Walking an interface: a nanobody against a DUF493 domain-containing protein

Our target is a DUF493 domain-containing protein from Fibrobacter sp., and the chain shown may be one domain of it. The binder is a nanobody, a single antibody domain of 124 residues. Both are numbered sequentially along the chains given here.

Target sequence: MTQQKKAQITYPCNWTYKIIGLNKKSMIDASQAILNHHSYSLKDSNSSKSGKYISLEINLIVQNEEQRNNIYKEFVQHESIKMVI

Starting binder sequence: DVQLVESGGGLVHPGGSLRLSCAASGRTFSRMAMGWFRQAPGKDREFVAAINRDGELTYYADSVQGRFTISRDNDKNSVYLQMNSLKPEDTAVYYCAATDGGGKGLSNPPANYWGRGTQVTVSS

Computed backbone of the complex, before any changes:
């Protein structure tokens, strides 16, 4: 068995990315660019009283592990996204 | 592979302090974003705090902002959570988390690494 033993995720499934950044508009634009062929929802989850960082929750149906990981990687690499949780 | 071992949990009175430590083993600690999550009985695991690989960005859940401080020491391959002004609502198992690569990604199961957790109990 050459595959790594991992927790099983059944696809397709609903998945949420929480993205952190400094500018809400640029983060929304980044999400649209990354997910331009996907149906997704976006929820403003900014509850920080400090107001320095903004968080958004991006929710969509992912079809397989490769798609899920590719979307994660694109968020991580995008200059407007400072952290993906 | 990376192994994460939490320590520093315990029983403390409300208003008290605890310092959690997470020791990482592996060659890529300095390339990883690190964080803390917690899970109280009967609840979902929730985010507590995150730090990027350089330590320049820290981010906190609103419920702990101003009371908890995350830090890292790359020479000791460790991340810490200083918890002050503890409340009964902070009672949970606290988990250290890391993500290999990227430096600013924290949670991407199954690619994430998790510790076994350390119990924190805040009770009079």
């Amino acid at each position: 068995m050459t595959q790594q033993k991992k927790a099983q995720i059944t696809y397709p499934c609903n998945w949420t990315y929480k993205i952190i950044g400094l500018n809400k508009k640029s983060m929304i634009d980044a999400s649209q660019a990354i997910l331009n062929h996907h149906s997704y929802s976006l929820k403003d989850s900014n509850s920080s009283k400090s107001g320095k960082y903004i968080s958004l929750e991006i929710n969509l149906i992912v079809q397989n592990e490769e798609q899920r990981n590719n979307i994660y990687k694109e968020f991580v690499q995008h200059e407007s996204i400072k952290m993906v949780i | 592979d990376v192994q994460l071992v939490e320590s520093g949990g315990g029983l403390v009175h409300p208003g008290g302090s605890l310092r959690l430590s997470c020791a990482a083993s592996g060659r890529t600690f300095s390339r990883m974003a690190m964080g803390w999550f917690r899970q109280a009985p009967g609840k979902d695991r929730e985010f507590v705090a995150a730090i990027n690989r350089d330590g320049e960005l820290t981010y906190y859940a609103d419920s702990v902002q101003g009371r908890f401080t995350i830090s890292r020491d790359n020479d000791k391959n460790s991340v810490y959570l200083q918890m002050n002004s503890l409340k009964p609502e902070d009672t949970a198992v606290y988990y250290c988390a890391a993500t290999d690569g990227g430096g600013k990604g924290l949670s991407n199961p199954p690619a994430n690494y998790w510790g076994r957790g350390t119990q924190v109990t805040v009770s009079s």

Every structure and every ranking in this talk comes from computation; nobody has tested any of it at the bench.

Let me show you the site first. The starting nanobody is modelled against a target surface made of strand residues Ile20, Ser55, Lys82, Met83, Val84 and Ile85, helix residues Tyr72 and Val76, and loop residues Tyr53, His78 and Ile81. It is a greasy surface with positive charge and polar groups around it. From the binder's framework, Phe47 rests against Ile85. From its second loop, CDR2, Ala50 sits on Met83, Leu57 covers Tyr53, Lys82 and Met83, and Tyr59 lies over Ile20, Tyr53, Ser55 and Ile85, with a hydrogen bond to Ser55. From its third loop, CDR3, the Lys104 side chain bonds to the backbone of Val76, His78 and Ile81, Lys104 and Leu106 pair backbone to backbone with Val84, and Asn108 touches Tyr72. Replacements are tried one set at a time, each on the working design, meaning the best so far.

Trial 1 is Leu57→Pro/Tyr59→Leu/Leu106→Ile. You have just met all three residues: two CDR2 side chains on the strands, and a CDR3 residue pairing through its backbone with target Val84. The triple replacement yields a binder that, compared to the working design, is predicted to grip the target less firmly, so the start stays in place. The model offers no trustworthy pose, so there are no new contacts to read. One likely factor is that leucine at 59 cannot make tyrosine's hydrogen bond to Ser55, but the three changes can't be separated.

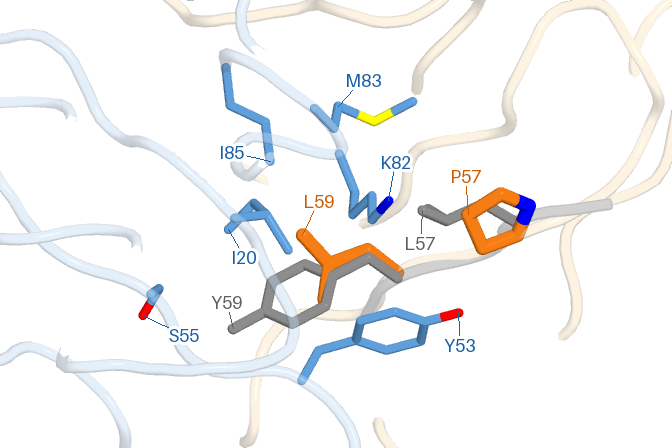
Tyr59→Leu and Leu57→Pro laid onto the earlier design's pose, near target Ile20, Tyr53, Ser55, Lys82, Met83 and Ile85; old side chains are gray, new ones orange and target residues blue. Here and below, any dashes link polar atoms that lie close in one sampled model; the discussion ignores those that don't recur across predictions.

Trial 2 is Leu57→Lys/Asn108→Trp. Leu57 covers target Tyr53, Lys82 and Met83, while Asn108, in CDR3, rests on Tyr72. Carrying this pair, the complex with the target is predicted to be far less stable than the working design, which therefore doesn't change. Again no reliable pose comes back. Lysine at 57 would put a positive charge where leucine lies against the target's own Lys82, a plausible source of repulsion, though the tryptophan may share the blame.

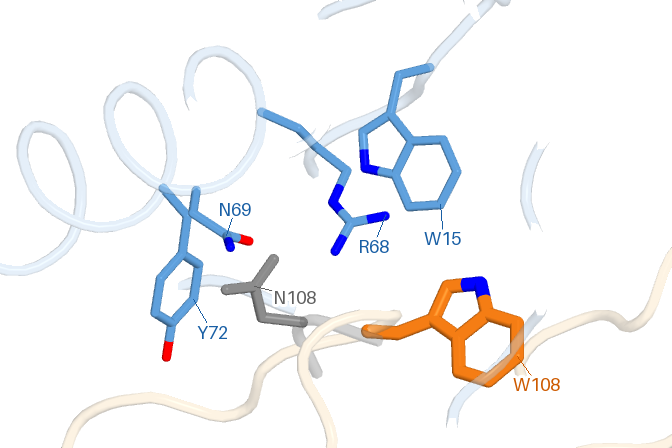
Asn108→Trp, with target Trp15, Arg68, Asn69 and Tyr72.

Trial 3 moves to Thr99→Lys/Pro109→Asn, both in CDR3. In the working design Thr99 only grazes target Tyr72, and Pro109 only grazes Arg68. The predicted verdict on the pair is unchanged binding, and neither replacement is kept. Lys99 now lies against Tyr72 and Asn109 against Trp15, and the backbone of Leu106 gains a hydrogen bond to Tyr72. Against that, Leu57 lets go of Lys82 and Asn108 lets go of Tyr72. The likely reading is that gains and losses roughly cancel.

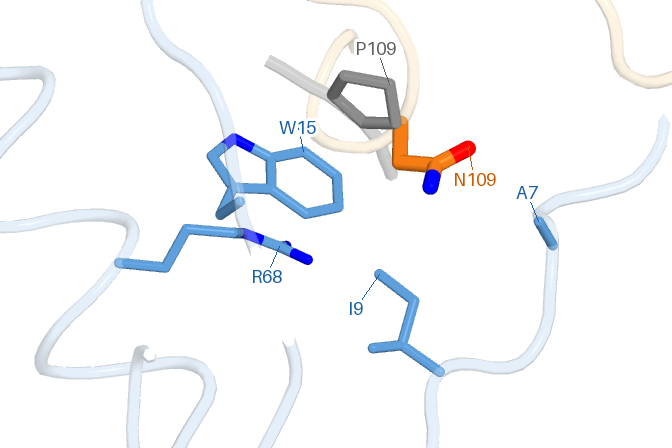
Pro109→Asn, with target Ala7, Ile9, Trp15 and Arg68.

Trial 4 is Ile51→Val/Thr58→Ala/Pro110→Leu. All three start with only glancing contacts: Ile51 near target Met83, Thr58 near Tyr53, Pro110 near Arg68. Think of this set as a predicted neutral edit for binding; the working design is still the starting one. Val51 keeps its light touch on Met83, Ala58 has no lasting contact, and Leu110 reaches Lys6 and Glu65. The whole pose shifts, and the backbone of Gly105 picks up a hydrogen bond to Tyr72. With so much moving together, the contacts don't tell us which change matters.

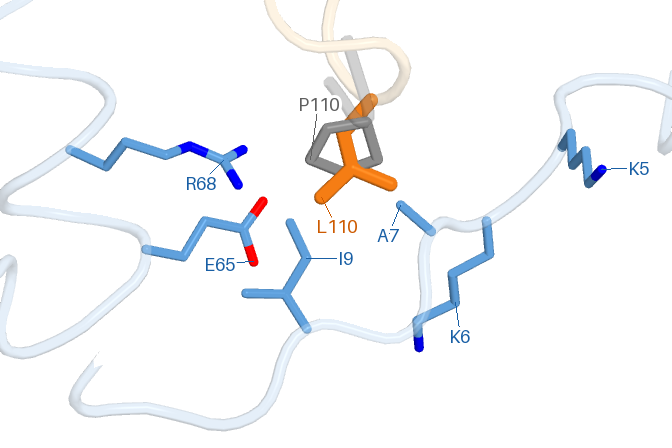
Pro110→Leu, with target Lys5, Lys6, Ala7, Ile9, Glu65 and Arg68.

Trial 5 stays in CDR3 with Leu106→Met/Pro109→Tyr/Pro110→Met. Leu106 pairs through its backbone with Val84, while the two prolines each brush Arg68. This trio yields a binder that, compared to the working design, is predicted to grip the target more firmly, and all three replacements are carried forward. Met106 keeps its pairing with Val84 and adds a backbone hydrogen bond to Tyr72. Tyr109 covers Ile9, Trp15 and Arg68, and Met110 settles on Asn69 and Tyr72, although Asn108 loses Tyr72. Probably the larger side chains at 109 and 110 simply cover more of the target, but the trio shares the credit.

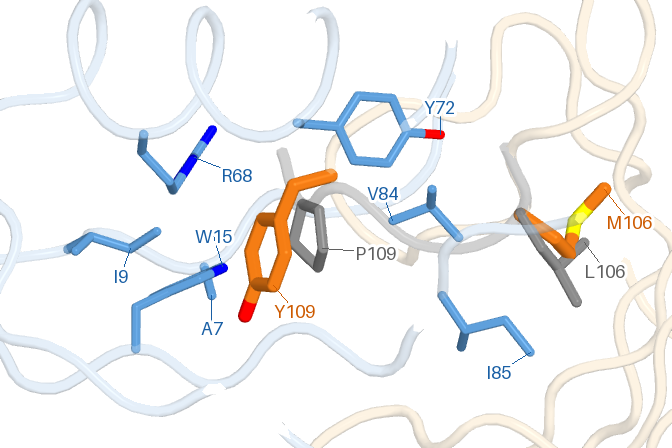
Pro109→Tyr and Leu106→Met, with target Ala7, Ile9, Trp15, Arg68, Tyr72, Val84 and Ile85.

Trial 6 is Leu57→Phe/Tyr109→Arg. In the new working design Leu57 covers Ile20, Tyr53, Lys82 and Met83, and Tyr109 covers Ile9, Trp15 and Arg68. Carrying this pair, the complex is predicted to be less stable than the working design, so Leu57 and Tyr109 remain. Phe57 keeps every old contact and adds Leu22. Arg109 holds only Trp15, and the Met106 backbone bond to Tyr72 disappears. A likely cost is the placing of a positive arginine near the target's Arg68, where like charges repel.

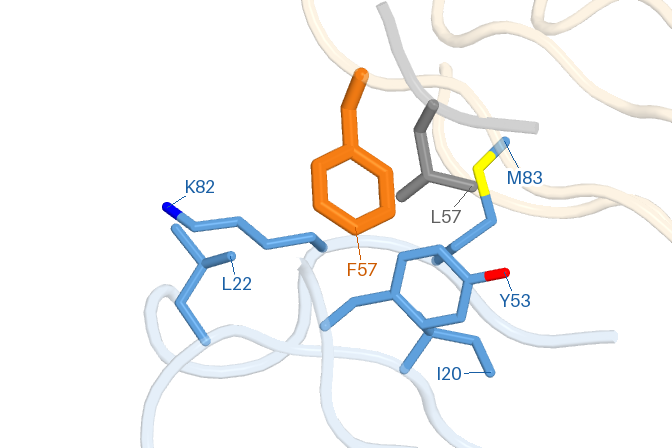
Leu57→Phe, with target Ile20, Leu22, Tyr53, Lys82 and Met83.

Trial 7 is Tyr59→Ile/Gly105→Arg/Tyr109→His. Tyr59 now lies over Lys18, Ile20, Ser47, Ser55 and Ile85, with a hydrogen bond to Ser45. Gly105 skims Tyr72, Val76 and Val84, and Tyr109 is as before. The predicted verdict on the set is strongly reduced binding, and the working design stands. Ile59 keeps just Ile20 and Ile85, His109 keeps just Trp15, and Arg105 rests on Val76. Ser107 gains a hydrogen bond to Tyr72, while the Met106 backbone loses its own. Isoleucine's side chain can't hydrogen bond, which may be part of the loss, but three changes arrive at once.

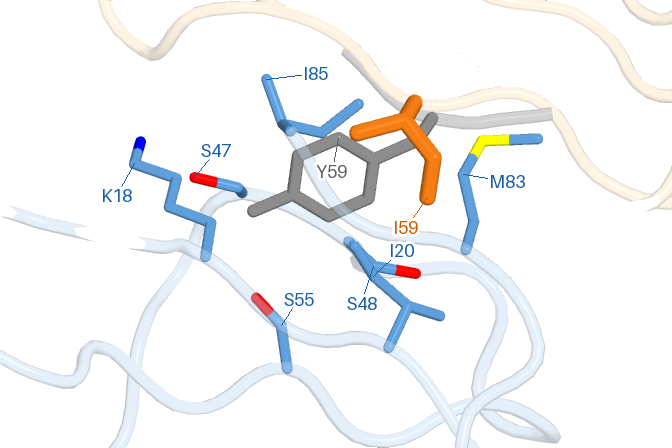
Tyr59→Ile, with target Lys18, Ile20, Ser47, Ser48, Ser55, Met83 and Ile85.

Trial 8 is Asn52→Asp/Tyr59→Arg, both in CDR2. Asn52 has a faint contact with Met83; Tyr59 has the broad footprint I just described. Think of this pair as a predicted downgrade to binding, and neither change is adopted. Asp52 touches Met83 as lightly as asparagine did. Arg59 does find hydrogen bonds, to Ser55 and to the backbone of Asn46, but it keeps only Ile20 and Ile85 of the old packing. It also brings positive charge towards a patch containing the target's Lys18, which probably doesn't help.

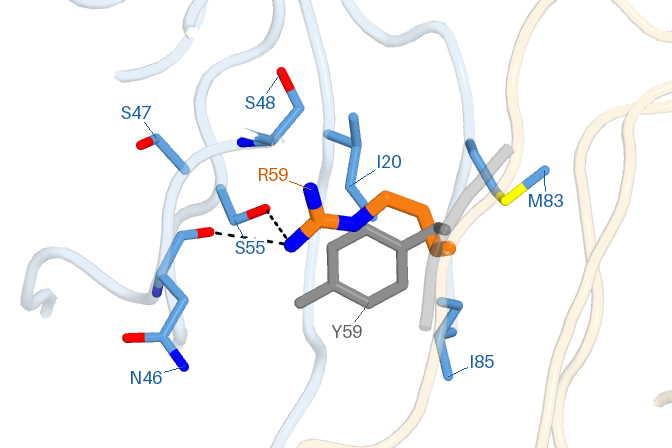
Tyr59→Arg, with target Ile20, Asn46, Ser47, Ser48, Ser55, Met83 and Ile85.

Trial 9 is Thr99→Asp/Gly101→Asn, in the first half of CDR3. In the working design neither residue has a lasting contact with the target. The pair yields a binder that, compared to the working design, is predicted to grip the target more firmly, and both replacements are carried forward. Asp99 forms a hydrogen bond to Tyr72, and Asn101 lies against the same tyrosine. Tyr109 gives up Arg68 in exchange. The likely reason is that two polar side chains now engage a tyrosine that can both pack and hydrogen bond, though we can't divide the gain between them.

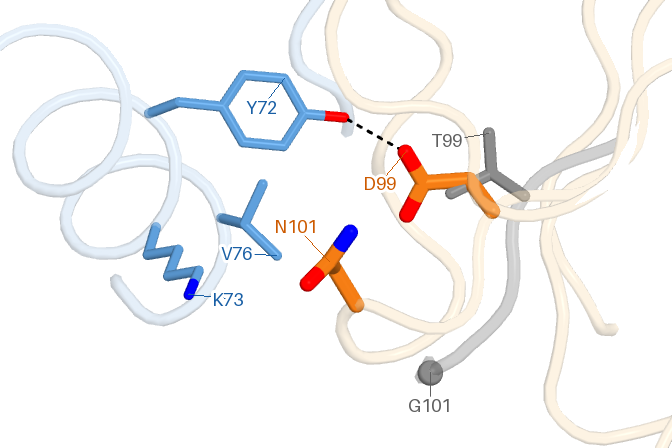
Gly101→Asn and Thr99→Asp, with target Tyr72, Lys73 and Val76.

Trial 10 is Ala50→Arg/Ile51→Leu/Tyr109→Trp. Ala50 sits on Met83, Ile51 grazes it, and Tyr109 covers Ile9 and Trp15. Carrying these three, the complex is predicted to be far less stable than the working design, which is retained. No dependable pose is available, so the new contacts are unknown. A long, charged arginine replacing a small alanine against greasy Met83 is the plainest suspect, but only a suspect.

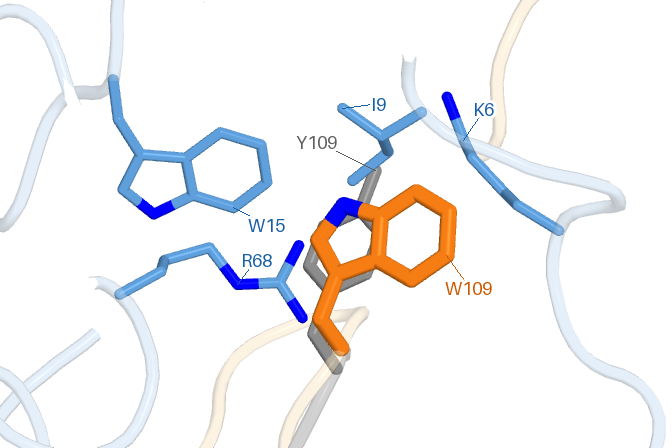
Tyr109→Trp, with target Lys6, Ile9, Trp15 and Arg68.

Trial 11 is a single replacement, Leu57→Tyr. Leu57 covers Tyr53, Lys82 and Met83 in the current pose. The predicted verdict on Leu57→Tyr is improved binding, and Tyr57 joins the working design. It keeps all three contacts and adds Leu22, while Tyr109 regains Arg68. There are costs: Ala50 leaves Met83, and Tyr59 drops a hydrogen bond to Ser55. Since nothing else changes, the credit belongs to this position, probably because the larger aromatic ring covers more of the greasy surface.

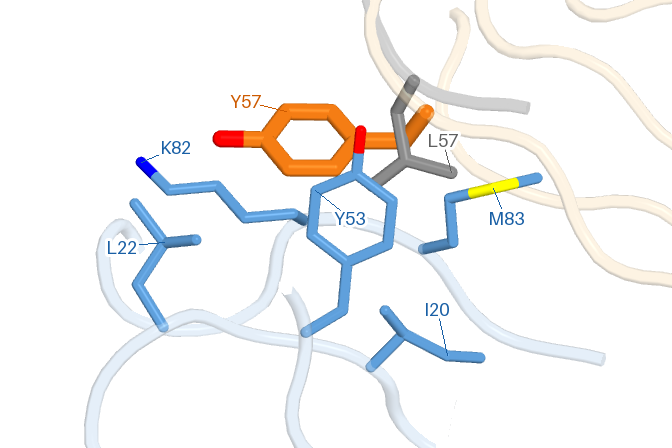
Leu57→Tyr, with target Ile20, Leu22, Tyr53, Lys82 and Met83.

Trial 12 is Tyr57→Leu/Met110→Ala. Tyr57 has the four contacts we have just seen, and Met110 covers Asn69, Tyr72 and Lys73. Think of this pair as a predicted downgrade to binding; Tyr57 and Met110 stay. Leu57 loses Leu22, and Ala110 keeps only Tyr72. The Glu56 backbone also loses a hydrogen bond to Tyr53, even though Ala50 returns to Met83 and Tyr59 recovers its bond to Ser55. Both new side chains are smaller, so less coverage is the likely explanation.

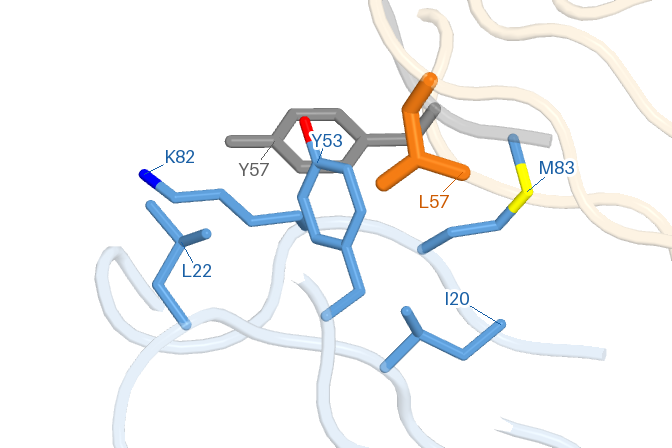
Tyr57→Leu, with target Ile20, Leu22, Tyr53, Lys82 and Met83.

Trial 13 is Glu56→Asp/Tyr57→Leu/Asn101→Gly. Glu56 bonds through its backbone to Tyr53, Tyr57 holds its four partners, and Asn101 now has only light contacts, with Tyr72, Lys73, Val76 and Gln77. This set yields a binder that, compared to the working design, is predicted to grip the target less firmly, and it is set aside. Asp56 keeps the backbone bond, Leu57 again misses Leu22, and Gly101 just grazes Val76. Ala50 regains Met83. Lost side-chain coverage at 57 and 101 is a reasonable guess, with the shares unknown.

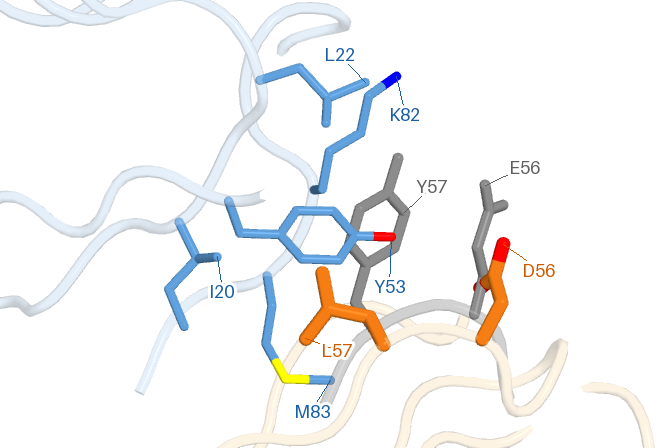
Tyr57→Leu and Glu56→Asp, with target Ile20, Leu22, Tyr53, Lys82 and Met83.

Trial 14 is another single replacement, Ser107→Arg. Ser107, in CDR3, lightly touches Tyr72 and Ile85. Carrying Ser107→Arg, the complex is predicted to be far less stable than the working design, so serine remains. Arg107 does lie on Tyr72, as Asn101 now does, and Met110 gains Lys6 and Arg68 while losing Asn69. But Tyr109 loses both Ile9 and Arg68. The likely trouble is a large positive side chain in a spot that held a small neutral one.

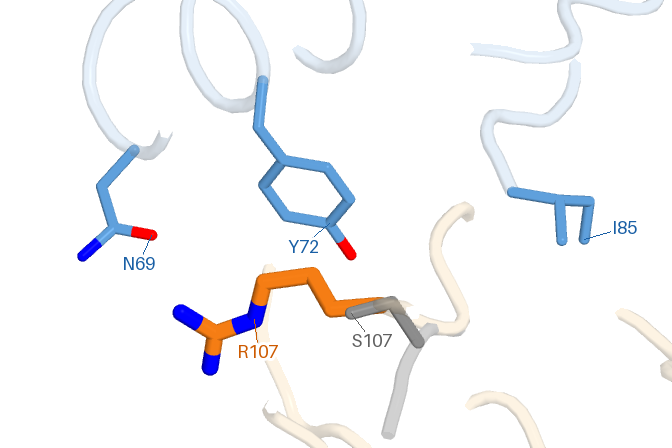
Ser107→Arg, with target Asn69, Tyr72 and Ile85.

Trial 15 is Ile51→Tyr/Tyr59→Trp/Lys104→Tyr. Ile51 grazes Met83. Tyr59 bonds to Lys18 and covers Lys18, Ile20 and Ile85. Lys104 has its three side-chain bonds to the backbone of Val76, His78 and Ile81, plus packing on Val76 and Lys82 and the backbone pairing with Val84. The predicted verdict on this set is strongly reduced binding, and the working design is untouched. Trp59 spreads over Ile20, Ser47, Tyr53, Ser55 and Ile85, and Asn52 gains a bond to the backbone of Lys82. Tyr51 adds nothing firm, and Tyr109 leaves Arg68. Tyr104 keeps Lys82 and the Val84 pairing, but all three side-chain bonds are gone, which is probably a major cost.

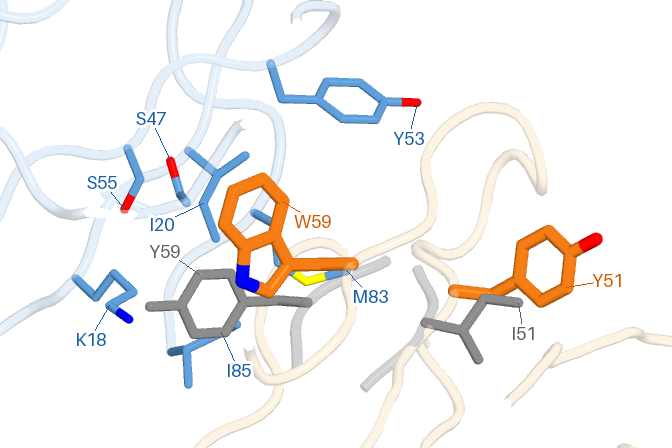
Tyr59→Trp and Ile51→Tyr, with target Lys18, Ile20, Ser47, Tyr53, Ser55, Met83 and Ile85.

Trial 16 is Asp99→Tyr on its own. Asp99 holds its hydrogen bond to Tyr72. Think of Asp99→Tyr as a large predicted downgrade to binding, and aspartate stays. Tyr99 finds no lasting contact at all. Elsewhere Tyr57 leaves Tyr53, Met110 leaves Asn69, and a backbone bond to Tyr53 passes from Glu56 to Thr58, while Met106 gains Met83. The likely reason is that the bulkier tyrosine can't take over aspartate's polar contact.

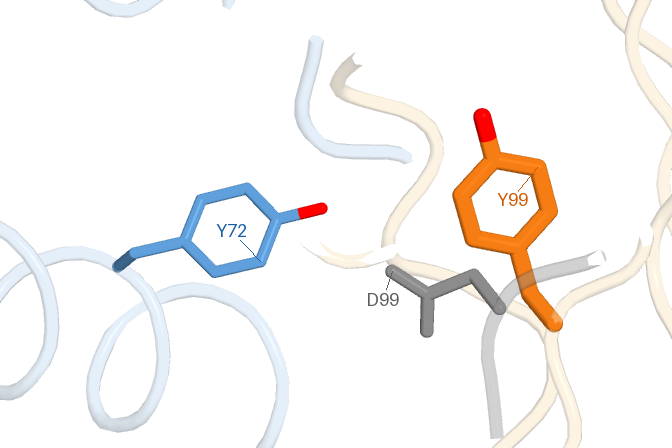
Asp99→Tyr, with target Tyr72.

Trial 17 is Ser107→Ala/Asn108→Gln. Ser107 has its light touch on Tyr72 and Ile85, and Asn108 has no steady partner. This pair yields a binder that, compared to the working design, is predicted to grip the target more firmly, and both replacements are carried forward. Ala107 settles on Tyr72, Gln108 reaches target Gln4, and Tyr109 gains a hydrogen bond to Trp15. The Glu56 backbone bond to Tyr53 and the Tyr109 contact with Ile9 are lost. Glutamine's extra length probably helps it reach Gln4, but the pair shares the credit.

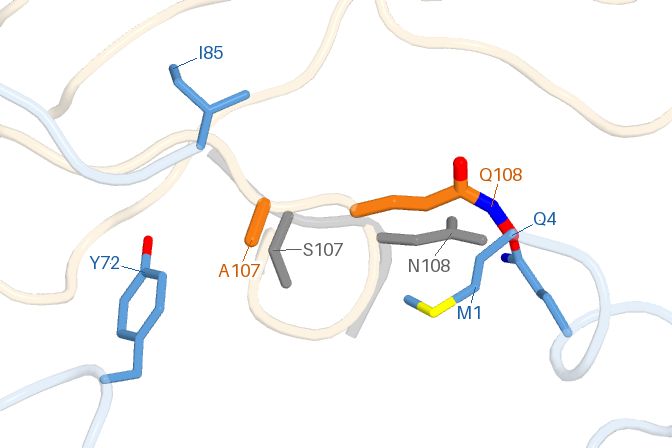
Ser107→Ala and Asn108→Gln, with target Met1, Gln4, Tyr72 and Ile85.

Trial 18 revisits those positions with Ala107→Val/Gln108→His. Ala107 rests on Tyr72 and Gln108 on Gln4. Carrying this pair, the complex is predicted to be as stable as the working design, so alanine and glutamine are kept. Val107 touches Ile85 as well as Tyr72, but His108 has no lasting contact, and the Met106 backbone loses its bond to Tyr72. Valine's slightly larger greasy surface may offset those losses.

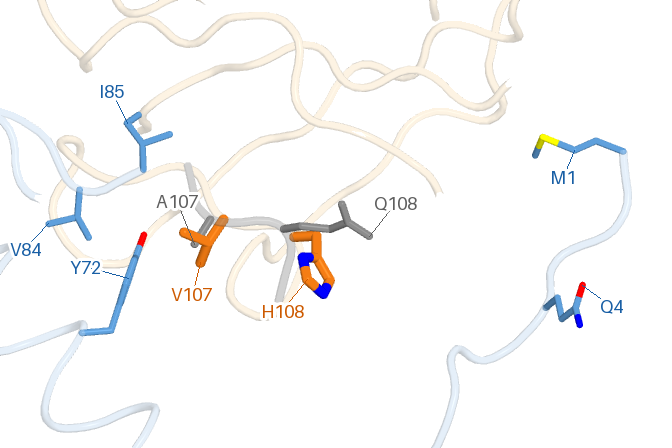
Ala107→Val and Gln108→His, with target Met1, Gln4, Tyr72, Val84 and Ile85.

Trial 19 is Tyr57→Met/Thr58→Gly/Ala111→Val. Tyr57 covers Leu22, Tyr53, Lys82 and Met83, Thr58 lightly touches Tyr53 and Met83, and Ala111 has no steady contact. The predicted verdict on the set is unchanged binding, and the working design keeps its residues. None of the three newcomers holds a lasting contact, and Tyr59 leaves Lys18; the one gain is Ala50 on Met83. The contacts alone would suggest a loss, so they don't explain this result.

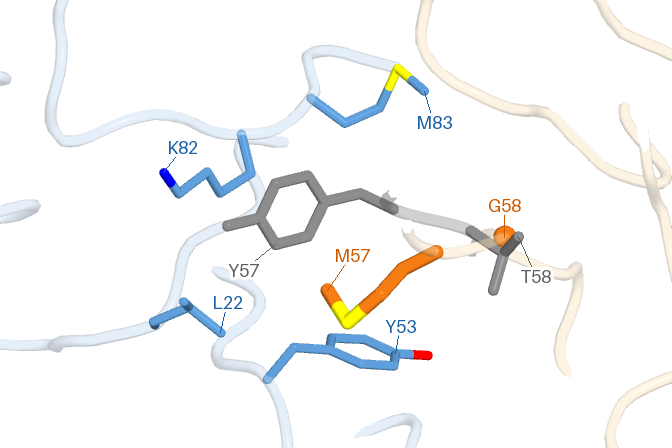
Tyr57→Met and Thr58→Gly, with target Leu22, Tyr53, Lys82 and Met83.

That leaves the design from trial 17 as the overall best, predicted to bind far better than the start. It carries Leu57→Tyr, Thr99→Asp, Gly101→Asn, Leu106→Met, Ser107→Ala, Asn108→Gln, Pro109→Tyr and Pro110→Met.

Best binder sequence: DVQLVESGGGLVHPGGSLRLSCAASGRTFSRMAMGWFRQAPGKDREFVAAINRDGEYTYYADSVQGRFTISRDNDKNSVYLQMNSLKPEDTAVYYCAADDNGGKGMAQYMANYWGRGTQVTVSS

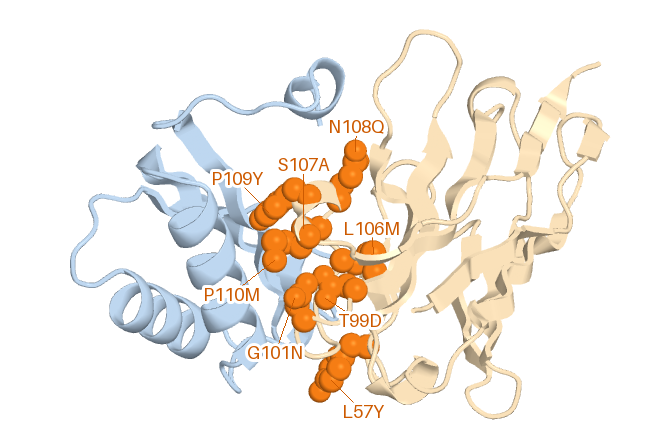
The whole final complex, with the target in pale blue, the binder in pale orange, and the side chains that differ from the start as orange spheres.

So what does this target want from a binder, as far as the predictions go? Over the strands, they favor a broad side chain at 57. Tyrosine beats leucine there in a clean comparison, though the neutral methionine set warns us not to call it essential. Tyrosine also looks best at 59: leucine, isoleucine, arginine and tryptophan all appear in weaker sets, but never alone. Keep Ala50 small, and keep Phe47 on Ile85.

In CDR3, Lys104 looks like an anchor, with its side chain bonded to the target's backbone, though its one replacement came in company. Position 106 pairs through its backbone with Val84, and methionine serves well there. Around Tyr72, the predictions favor a short, polar aspartate at 99, probably helped by asparagine at 101, and a small, uncharged residue at 107. Glutamine at 108 can reach Gln4, but histidine in a neutral set suggests some freedom. Tyrosine at 109, on Trp15 and Arg68, and methionine at 110, on Asn69 and Tyr72, supply coverage. The unedited Asp44 also forms a salt bridge with Lys5 in the final model.

What should you avoid? Above all, added arginine. The target shows Lys5, Lys18, Arg68, Lys73 and Lys82 around this site, and every set that brings in an arginine is predicted to do worse, although only Ser107→Arg makes the case alone. Avoid bulk at 99 too, where tyrosine alone is costly. And don't judge a replacement by its new contacts alone: Arg107 gains Tyr72, and the complex is still predicted to be much weaker.